Nanobody swaps against a HEPN domain-containing protein from Alcaligenaceae

The surface covered by this nanobody was mostly helical and rich in glutamate, with exposed isoleucine, valine and leucine side chains among the charges and a loop carrying an arginine and a serine. It belongs to a HEPN domain-containing protein from Alcaligenaceae. All structures and outcomes here came from computation, and no affinity was measured.

Target sequence: MQAWLRDSVGKLNDSGLAQATISTRLSAAYDAIFSGALALINAQGYRVDASEGHHKIAIEILASSLGYTEIQHEELQVVRESRNQRYDGRPPSELQVKEAREWAQRTLQDVCHWFEKRHPDLLKK

Starting nanobody (VHH): DVQLQESGGGLVQAGGSLRLSCAASGSISSFYSMGWWRQAPGKEREFVARIFRDGGTLLADSVKGRFTISIDSAENTLALQMNRLKPEDTAVYYCFARDDGYYWGQGTQVTVSS

Backbone model:
Amino acid sequence: MQAWLRDSVGKLNDSGLAQATISTRLSAAYDAIFSGALALINAQGYRVDASEGHHKIAIEILASSLGYTEIQHEELQVVRESRNQRYDGRPPSELQVKEAREWAQRTLQDVCHWFEKRHPDLLKK
Amino acid sequence: DVQLQESGGGLVQAGGSLRLSCAASGSISSFYSMGWWRQAPGKEREFVARIFRDGGTLLADSVKGRFTISIDSAENTLALQMNRLKPEDTAVYYCFARDDGYYWGQGTQVTVSS
């Protein structure tokens, strides 16, 4: 559990590195979200692999576990979809990265809160 | 209070085109993003397209290559150009705008007949 959260923090930090390409920063922001989702999935006794269909399901479980609204859930799925934007020949914009990073920060905070309520021993650093 | 009003919906044959517009009561440049969602009968509302203040765009996979999202600063409107329409595109289309909050329009019906 700590490994997933440590990975999430590291990916969030990577998403802010000015020397990284904008597509790399967007992917890092999403990876931070996904690592938090894996932490919740594992804590609840589920398993998913890294296939794209399982990414969508992981985001569904994250949003449901955190009590997010339909709109919040769909905003997370938009971040998931944005990873593939480079295949359209149009790189992400700085505001897309900013939005993705804001979601990564929020979900990390909410995942940590979720663990504090249910599994406080797993948050020790 | 932000007011968003969609227009341009209607009935069109498959393969046809429609252009949706969304007018905002305040300056459209005050939002950092705007976009379109749609809801078909009996289904959950789904993302269609997003445009950011800095010009970034994102389209759902189901509409890539067929739909284009744009802002007309002179008219203070958001637009969605929909080409090669399919019956599966039939839905109520909602404009939305975002700053610190979320704002939605009332929706406009798009019906694509086969």

Numbering runs sequentially along each chain and follows no antibody scheme. In the starting model, the nanobody's CDR2 lay across the target from Glu75 to Glu99, with CDR1 and CDR3 also reaching Glu99. Framework residues Trp37, Phe47 and Trp104 rested against target Glu74, Val78 and Ile71, respectively. Each mutant was made from, and compared with, the best design so far, called the current lead.

R50K/R98H/Y102V was predicted to weaken binding greatly, and no reliable pose emerged. In the starting design, Arg50 in CDR2 had formed salt bridges with target Glu75 and Glu99, Arg98 in CDR3 had paired with Glu99 and Glu102, and the binder's Tyr102 had rested on Ile71 and Glu75. Lysine has fewer hydrogen-bonding options than arginine, histidine is mostly neutral and valine is small, so any of these swaps could have contributed.

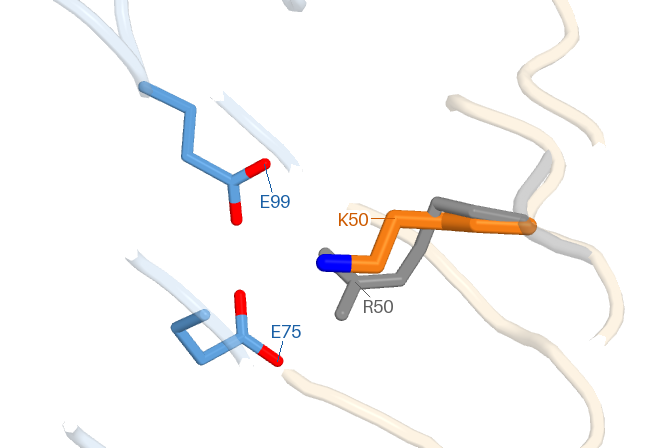
R50K is shown on the earlier design's pose near target Glu75 and Glu99, with the old side chain gray, the new one orange and target residues blue. Only one of the repeated predictions is pictured each time, with dashes for its possible hydrogen bonds; the discussion ignores those that don't recur across predictions.

With F52N, the modelled interface deteriorated sharply. Phe52 in CDR2 had pressed against target Leu95, Gln96 and Glu99, whereas the mutant could not be placed with confidence. A small polar amide probably could not replace the broad face of the ring.

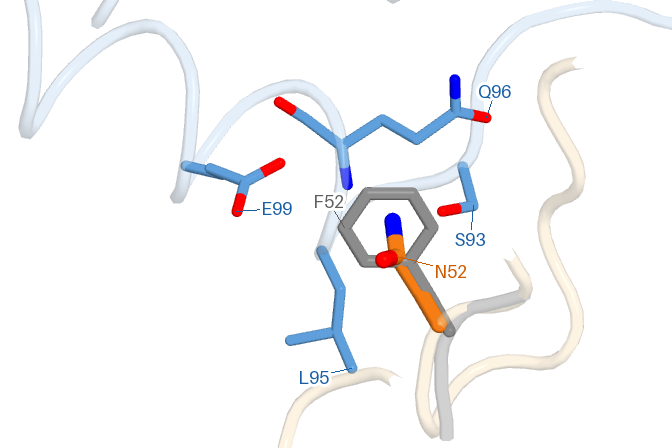
F52N is overlaid on the earlier pose beside target Ser93, Leu95, Gln96 and Glu99.

S33Y, in CDR1, was predicted to impair binding. Ser33 had only grazed target Glu99, and the tyrosine version had no dependable pose. Crowding by the larger side chain was possible, though so slight an original contact explained little.

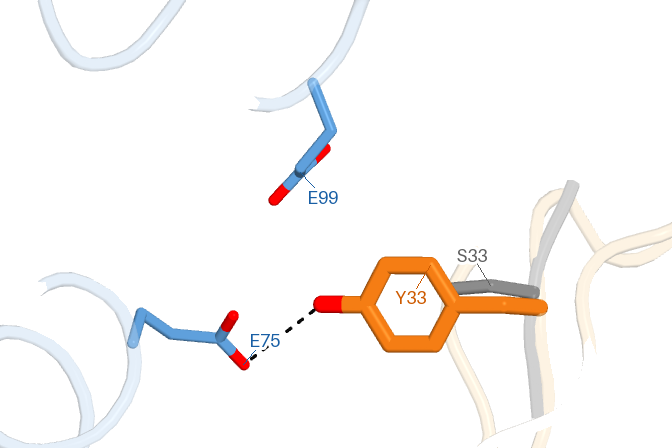
S33Y is shown with target Glu75 and Glu99.

The mutant G55W was predicted to weaken binding severely and left the docking uncertain. The backbone of Gly55 in CDR2 had hydrogen-bonded to target Arg90. Glycine allows tight turns and close approach, and a bulky indole may have prevented either.

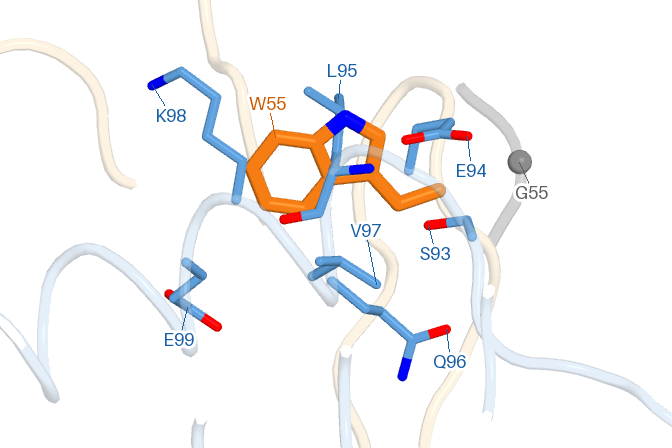
G55W is laid onto the earlier pose alongside target residues Ser93 through Glu99.

For R50H/G55R/R98S, the modelled interface deteriorated greatly, with no credible pose. These swaps removed the arginines paired with target Glu75, Glu99 and Glu102 and put a long side chain on the glycine next to target Arg90. Lost charge pairing, crowding and repulsion were all plausible and could not be separated.

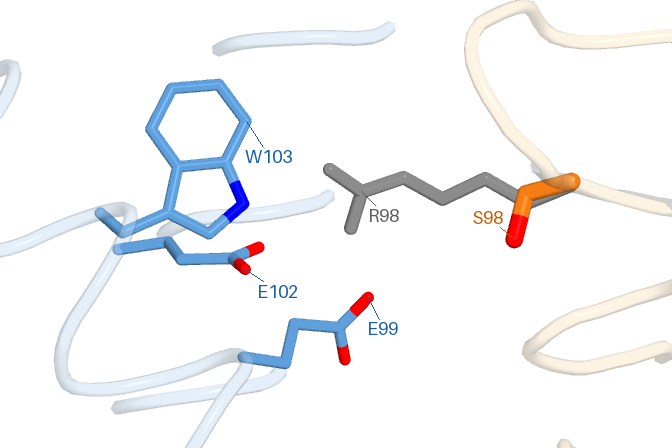
R98S is placed on the earlier pose near target Glu99, Glu102 and Trp103.

F52L was predicted to impair binding heavily. Leucine kept the position hydrophobic, yet no trustworthy complex replaced the one in which Phe52 had covered target Leu95, Gln96 and Glu99. Together with the asparagine result, this suggested that the size and flat shape of the ring mattered.

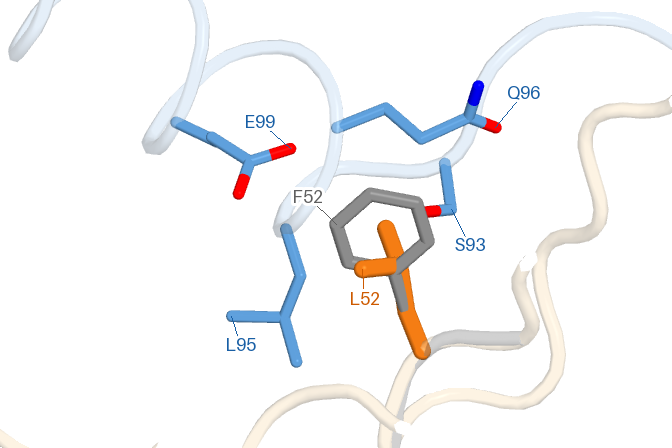
F52L is overlaid on the earlier pose with target Ser93, Leu95, Gln96 and Glu99.

After G56Y, the modelled interface deteriorated badly and the binder's placement was unresolved. Gly56 in CDR2 had made only glancing contact with target Arg90, Ser93 and Gln96. Such a position can look like room to grow, but the loop may have needed glycine's flexibility or lacked space for a ring.

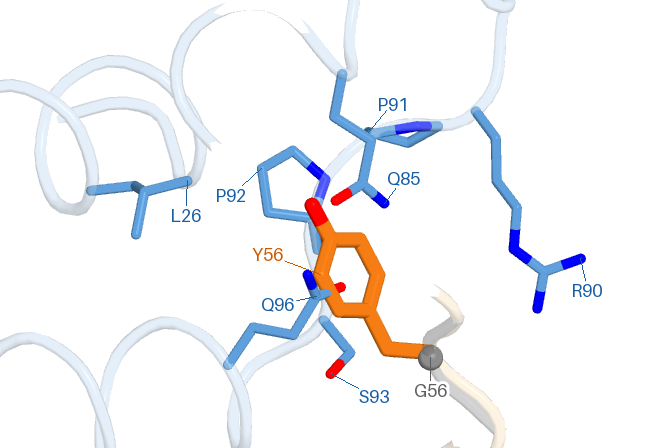
G56Y is set on the earlier pose among target Leu26, Gln85, Arg90, Pro91, Pro92, Ser93 and Gln96.

Y32F was predicted to strengthen binding greatly, and this mutant became the current lead. Tyr32 in CDR1 had leaned on target Glu99, while Phe32 also reached Leu95 and Lys98. Removing the hydroxyl probably let the ring settle against the leucine and the nonpolar stem of the lysine. Elsewhere, the binder's Phe47 gained a backbone hydrogen bond to target Glu74 and its Glu44 came to rest on Glu70, while its Tyr102 stopped packing against Glu75.

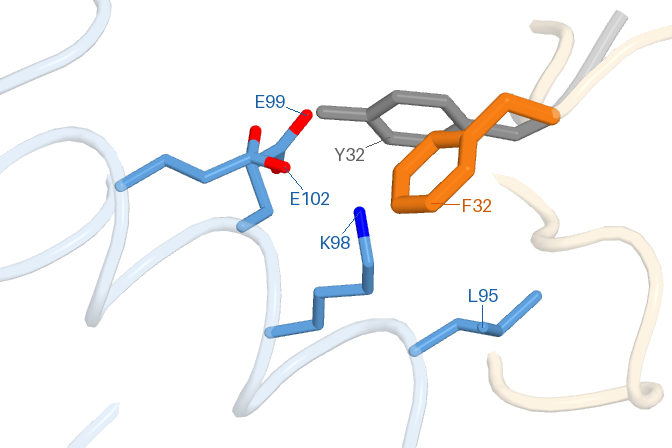
Y32F is shown with target Leu95, Lys98, Glu99 and Glu102.

F52E, made on this new background, was predicted to weaken binding drastically. No convincing pose was found once the ring lying on target Leu95, Gln96 and Glu99 was gone. Glutamate shared the likely shortcoming of asparagine and leucine, the lack of an aromatic face, and also brought negative charge toward Glu99.

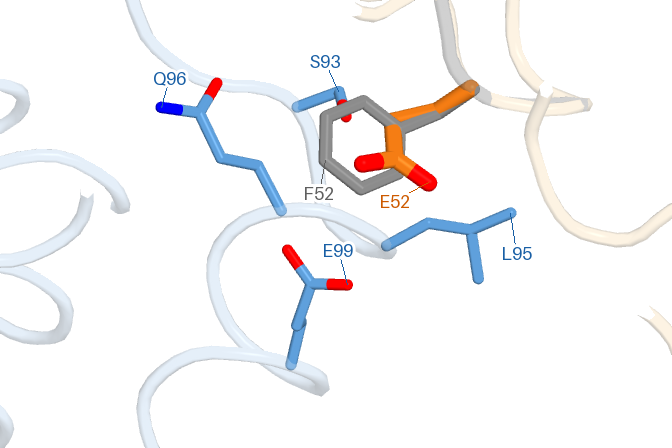
F52E is laid onto the earlier pose near target Ser93, Leu95, Gln96 and Glu99.

With the CDR2 swaps R50N/D54R/L58Q, the modelled interface deteriorated steeply and gave no reliable pose. Arg50 had paired with target Glu75 and Glu99, Asp54 had hydrogen-bonded around Ser93, and Leu58 had covered Val78 and Ser82. The mutant removed a positive charge, reversed a negative one and made a hydrophobic contact polar, so the cause remained ambiguous.

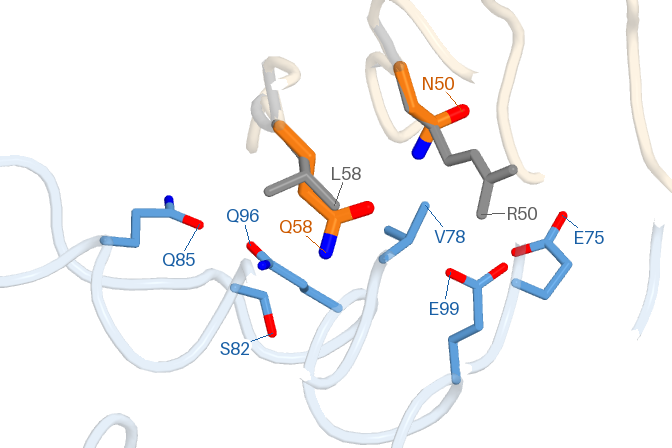
L58Q and R50N are overlaid on the earlier pose with target Glu75, Val78, Ser82, Gln85, Gln96 and Glu99.

D54R alone was predicted to impair binding severely, again without a settled pose. Asp54 had hydrogen-bonded to target Ser93 and the backbone of Glu94 and Leu95, while also touching the leucine. A short carboxylate suits the exposed backbone NH groups at the start of a helix, which appeared to be its role here. Arginine, a long hydrogen-bond donor, could hardly do that job, however acidic the wider surface.

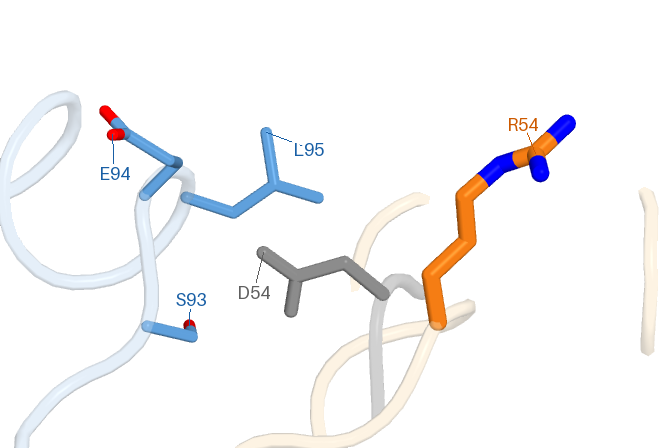
D54R is placed on the earlier pose beside target Ser93, Glu94 and Leu95.

With T57L in CDR2, the modelled interface improved, and the swap was carried into the current lead. Thr57 had made backbone hydrogen bonds to target Gln85 and Arg90, and its side chain had also bonded to Arg90. Leu57 instead packed against that arginine. Covering arginine's carbon chain may have been worth more than polar contacts that compete with water.

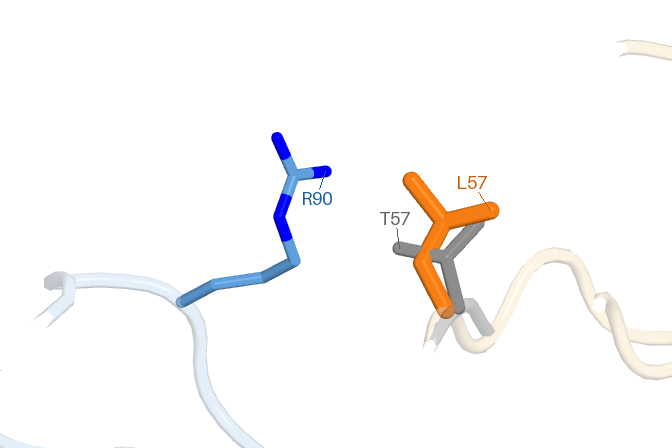
T57L is shown next to target Arg90.

Y102D in CDR3 was predicted to weaken binding. In the current lead, the binder's Tyr102 had hydrogen-bonded to target Glu75, and aspartate put a like charge near that glutamate. The binder's Arg50 lost its salt bridge to Glu75, its Arg98 switched from target Glu102 to Glu75, and its Phe52 lost contact with Glu99. Repulsion may have unsettled this charge network.

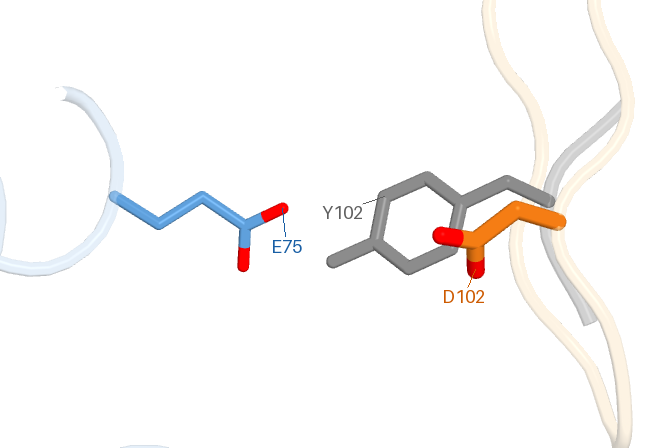
Y102D is shown next to target Glu75.

R98L was predicted to impair binding greatly and yielded no dependable complex. Arg98 had formed salt bridges with target Glu99 and Glu102, which leucine cannot make. Made alone, this swap pointed to a need for positive charge here, consistent with the earlier mutants carrying histidine or serine.

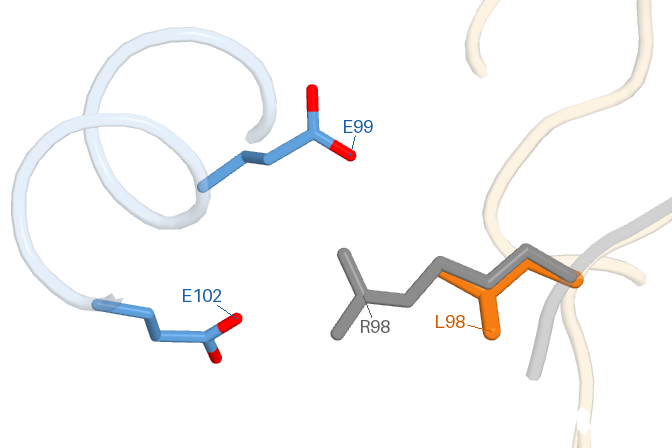
R98L is overlaid on the earlier pose near target Glu99 and Glu102.

F52Y/L57I/Y102D was predicted to improve binding and took over as the current lead. Tyr52 kept the ring's contacts with target Leu95, Gln96 and Glu99 and added a hydrogen bond to Glu99. Ile57 still lay against target Arg90 and restored the backbone hydrogen bond to Gln85. Asp102 had no persistent target contact, and the binder's Arg98 traded Glu102 for Glu75. Since Y102D alone had been unfavorable, the CDR2 swaps may have offset it, but neither was tested separately.

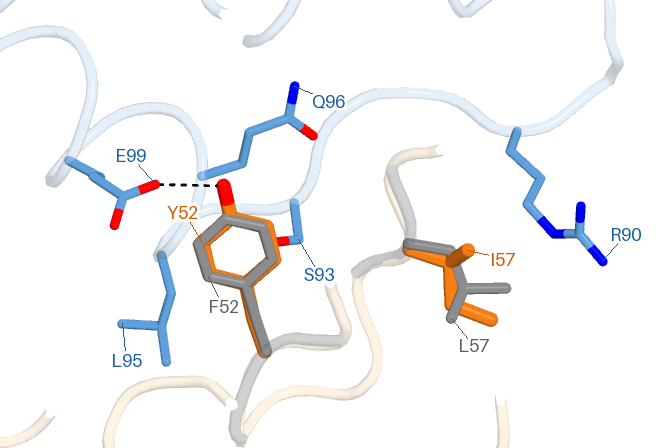
F52Y and L57I are shown with target Arg90, Ser93, Leu95, Gln96 and Glu99.

For G56Y/L58V/R98H, the modelled interface deteriorated sharply, leaving no credible pose. Gly56 had just brushed target Ser93, Leu58 had covered Val78 and Ser82, and Arg98 had bridged Glu75 and Glu99. Tyrosine at 56 and loss of Arg98 had each been unfavorable on their own, so little could be concluded about the shorter valine.

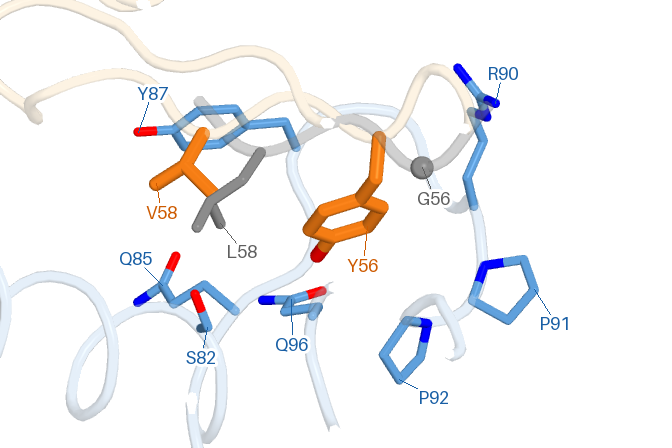
G56Y and L58V are shown with target Ser82, Gln85, Tyr87, Arg90, Pro91, Pro92 and Gln96.

F32Y/R50W/Y52F was predicted to weaken binding greatly, and the nanobody moved to a different pose. Its three positions had engaged target Glu75, Leu95, Gln96 and Glu99. Now Tyr32 lay on target His113, Glu116 and Lys117, Trp50 on Leu108, Gln109 and Cys112, and Phe52 on Leu5, Glu116 and Leu123. Tyr32 and Phe52 had both been compatible with the original site, making the loss of Arg50's salt bridges a likely, though unisolated, cause.

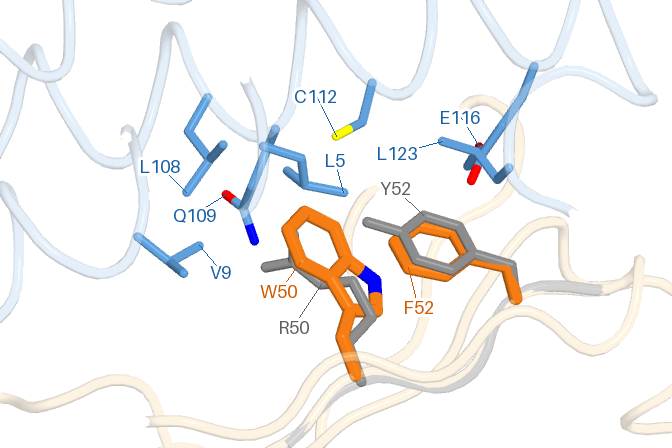
Y52F and R50W are shown with the old binder laid onto the new pose, near target Leu5, Val9, Leu108, Gln109, Cys112, Glu116 and Leu123.

The best design overall carried Y32F/F52Y/T57I/Y102D. It had a confidently modelled interface and was predicted to bind far more strongly than the starting nanobody.

Final sequence: DVQLQESGGGLVQAGGSLRLSCAASGSISSFFSMGWWRQAPGKEREFVARIYRDGGILLADSVKGRFTISIDSAENTLALQMNRLKPEDTAVYYCFARDDGDYWGQGTQVTVSS

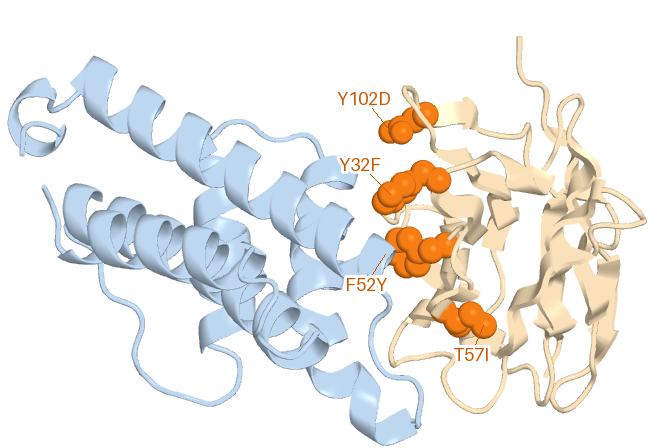
The whole final complex is shown with the target pale blue, the binder pale orange and the side chains that differ from the start as orange spheres.

The predictions favored a binder that met target Glu75 and Glu99 with arginines at 50 and 98, although only Arg98 was swapped alone. Around target Leu95 they favored aromatic rings, with phenylalanine at 32 and phenylalanine or tyrosine at 52. Asp54 suited Ser93 and the adjoining backbone, and leucine or isoleucine at 57 suited Arg90. The binder's Leu58, Trp37, Phe47 and Trp104 covered the helix bearing Ile71 and Val78, and its Lys64 paired with target Asp88, but none of these was tested individually.

The changes to avoid, by the same predictions, were bulky side chains at 33, 55 and 56, a nonaromatic residue at 52, charge reversal at 54 and removal of the arginines facing the glutamates. Aspartate at 102 was unfavorable alone, and its presence in the best design did not show that it helped.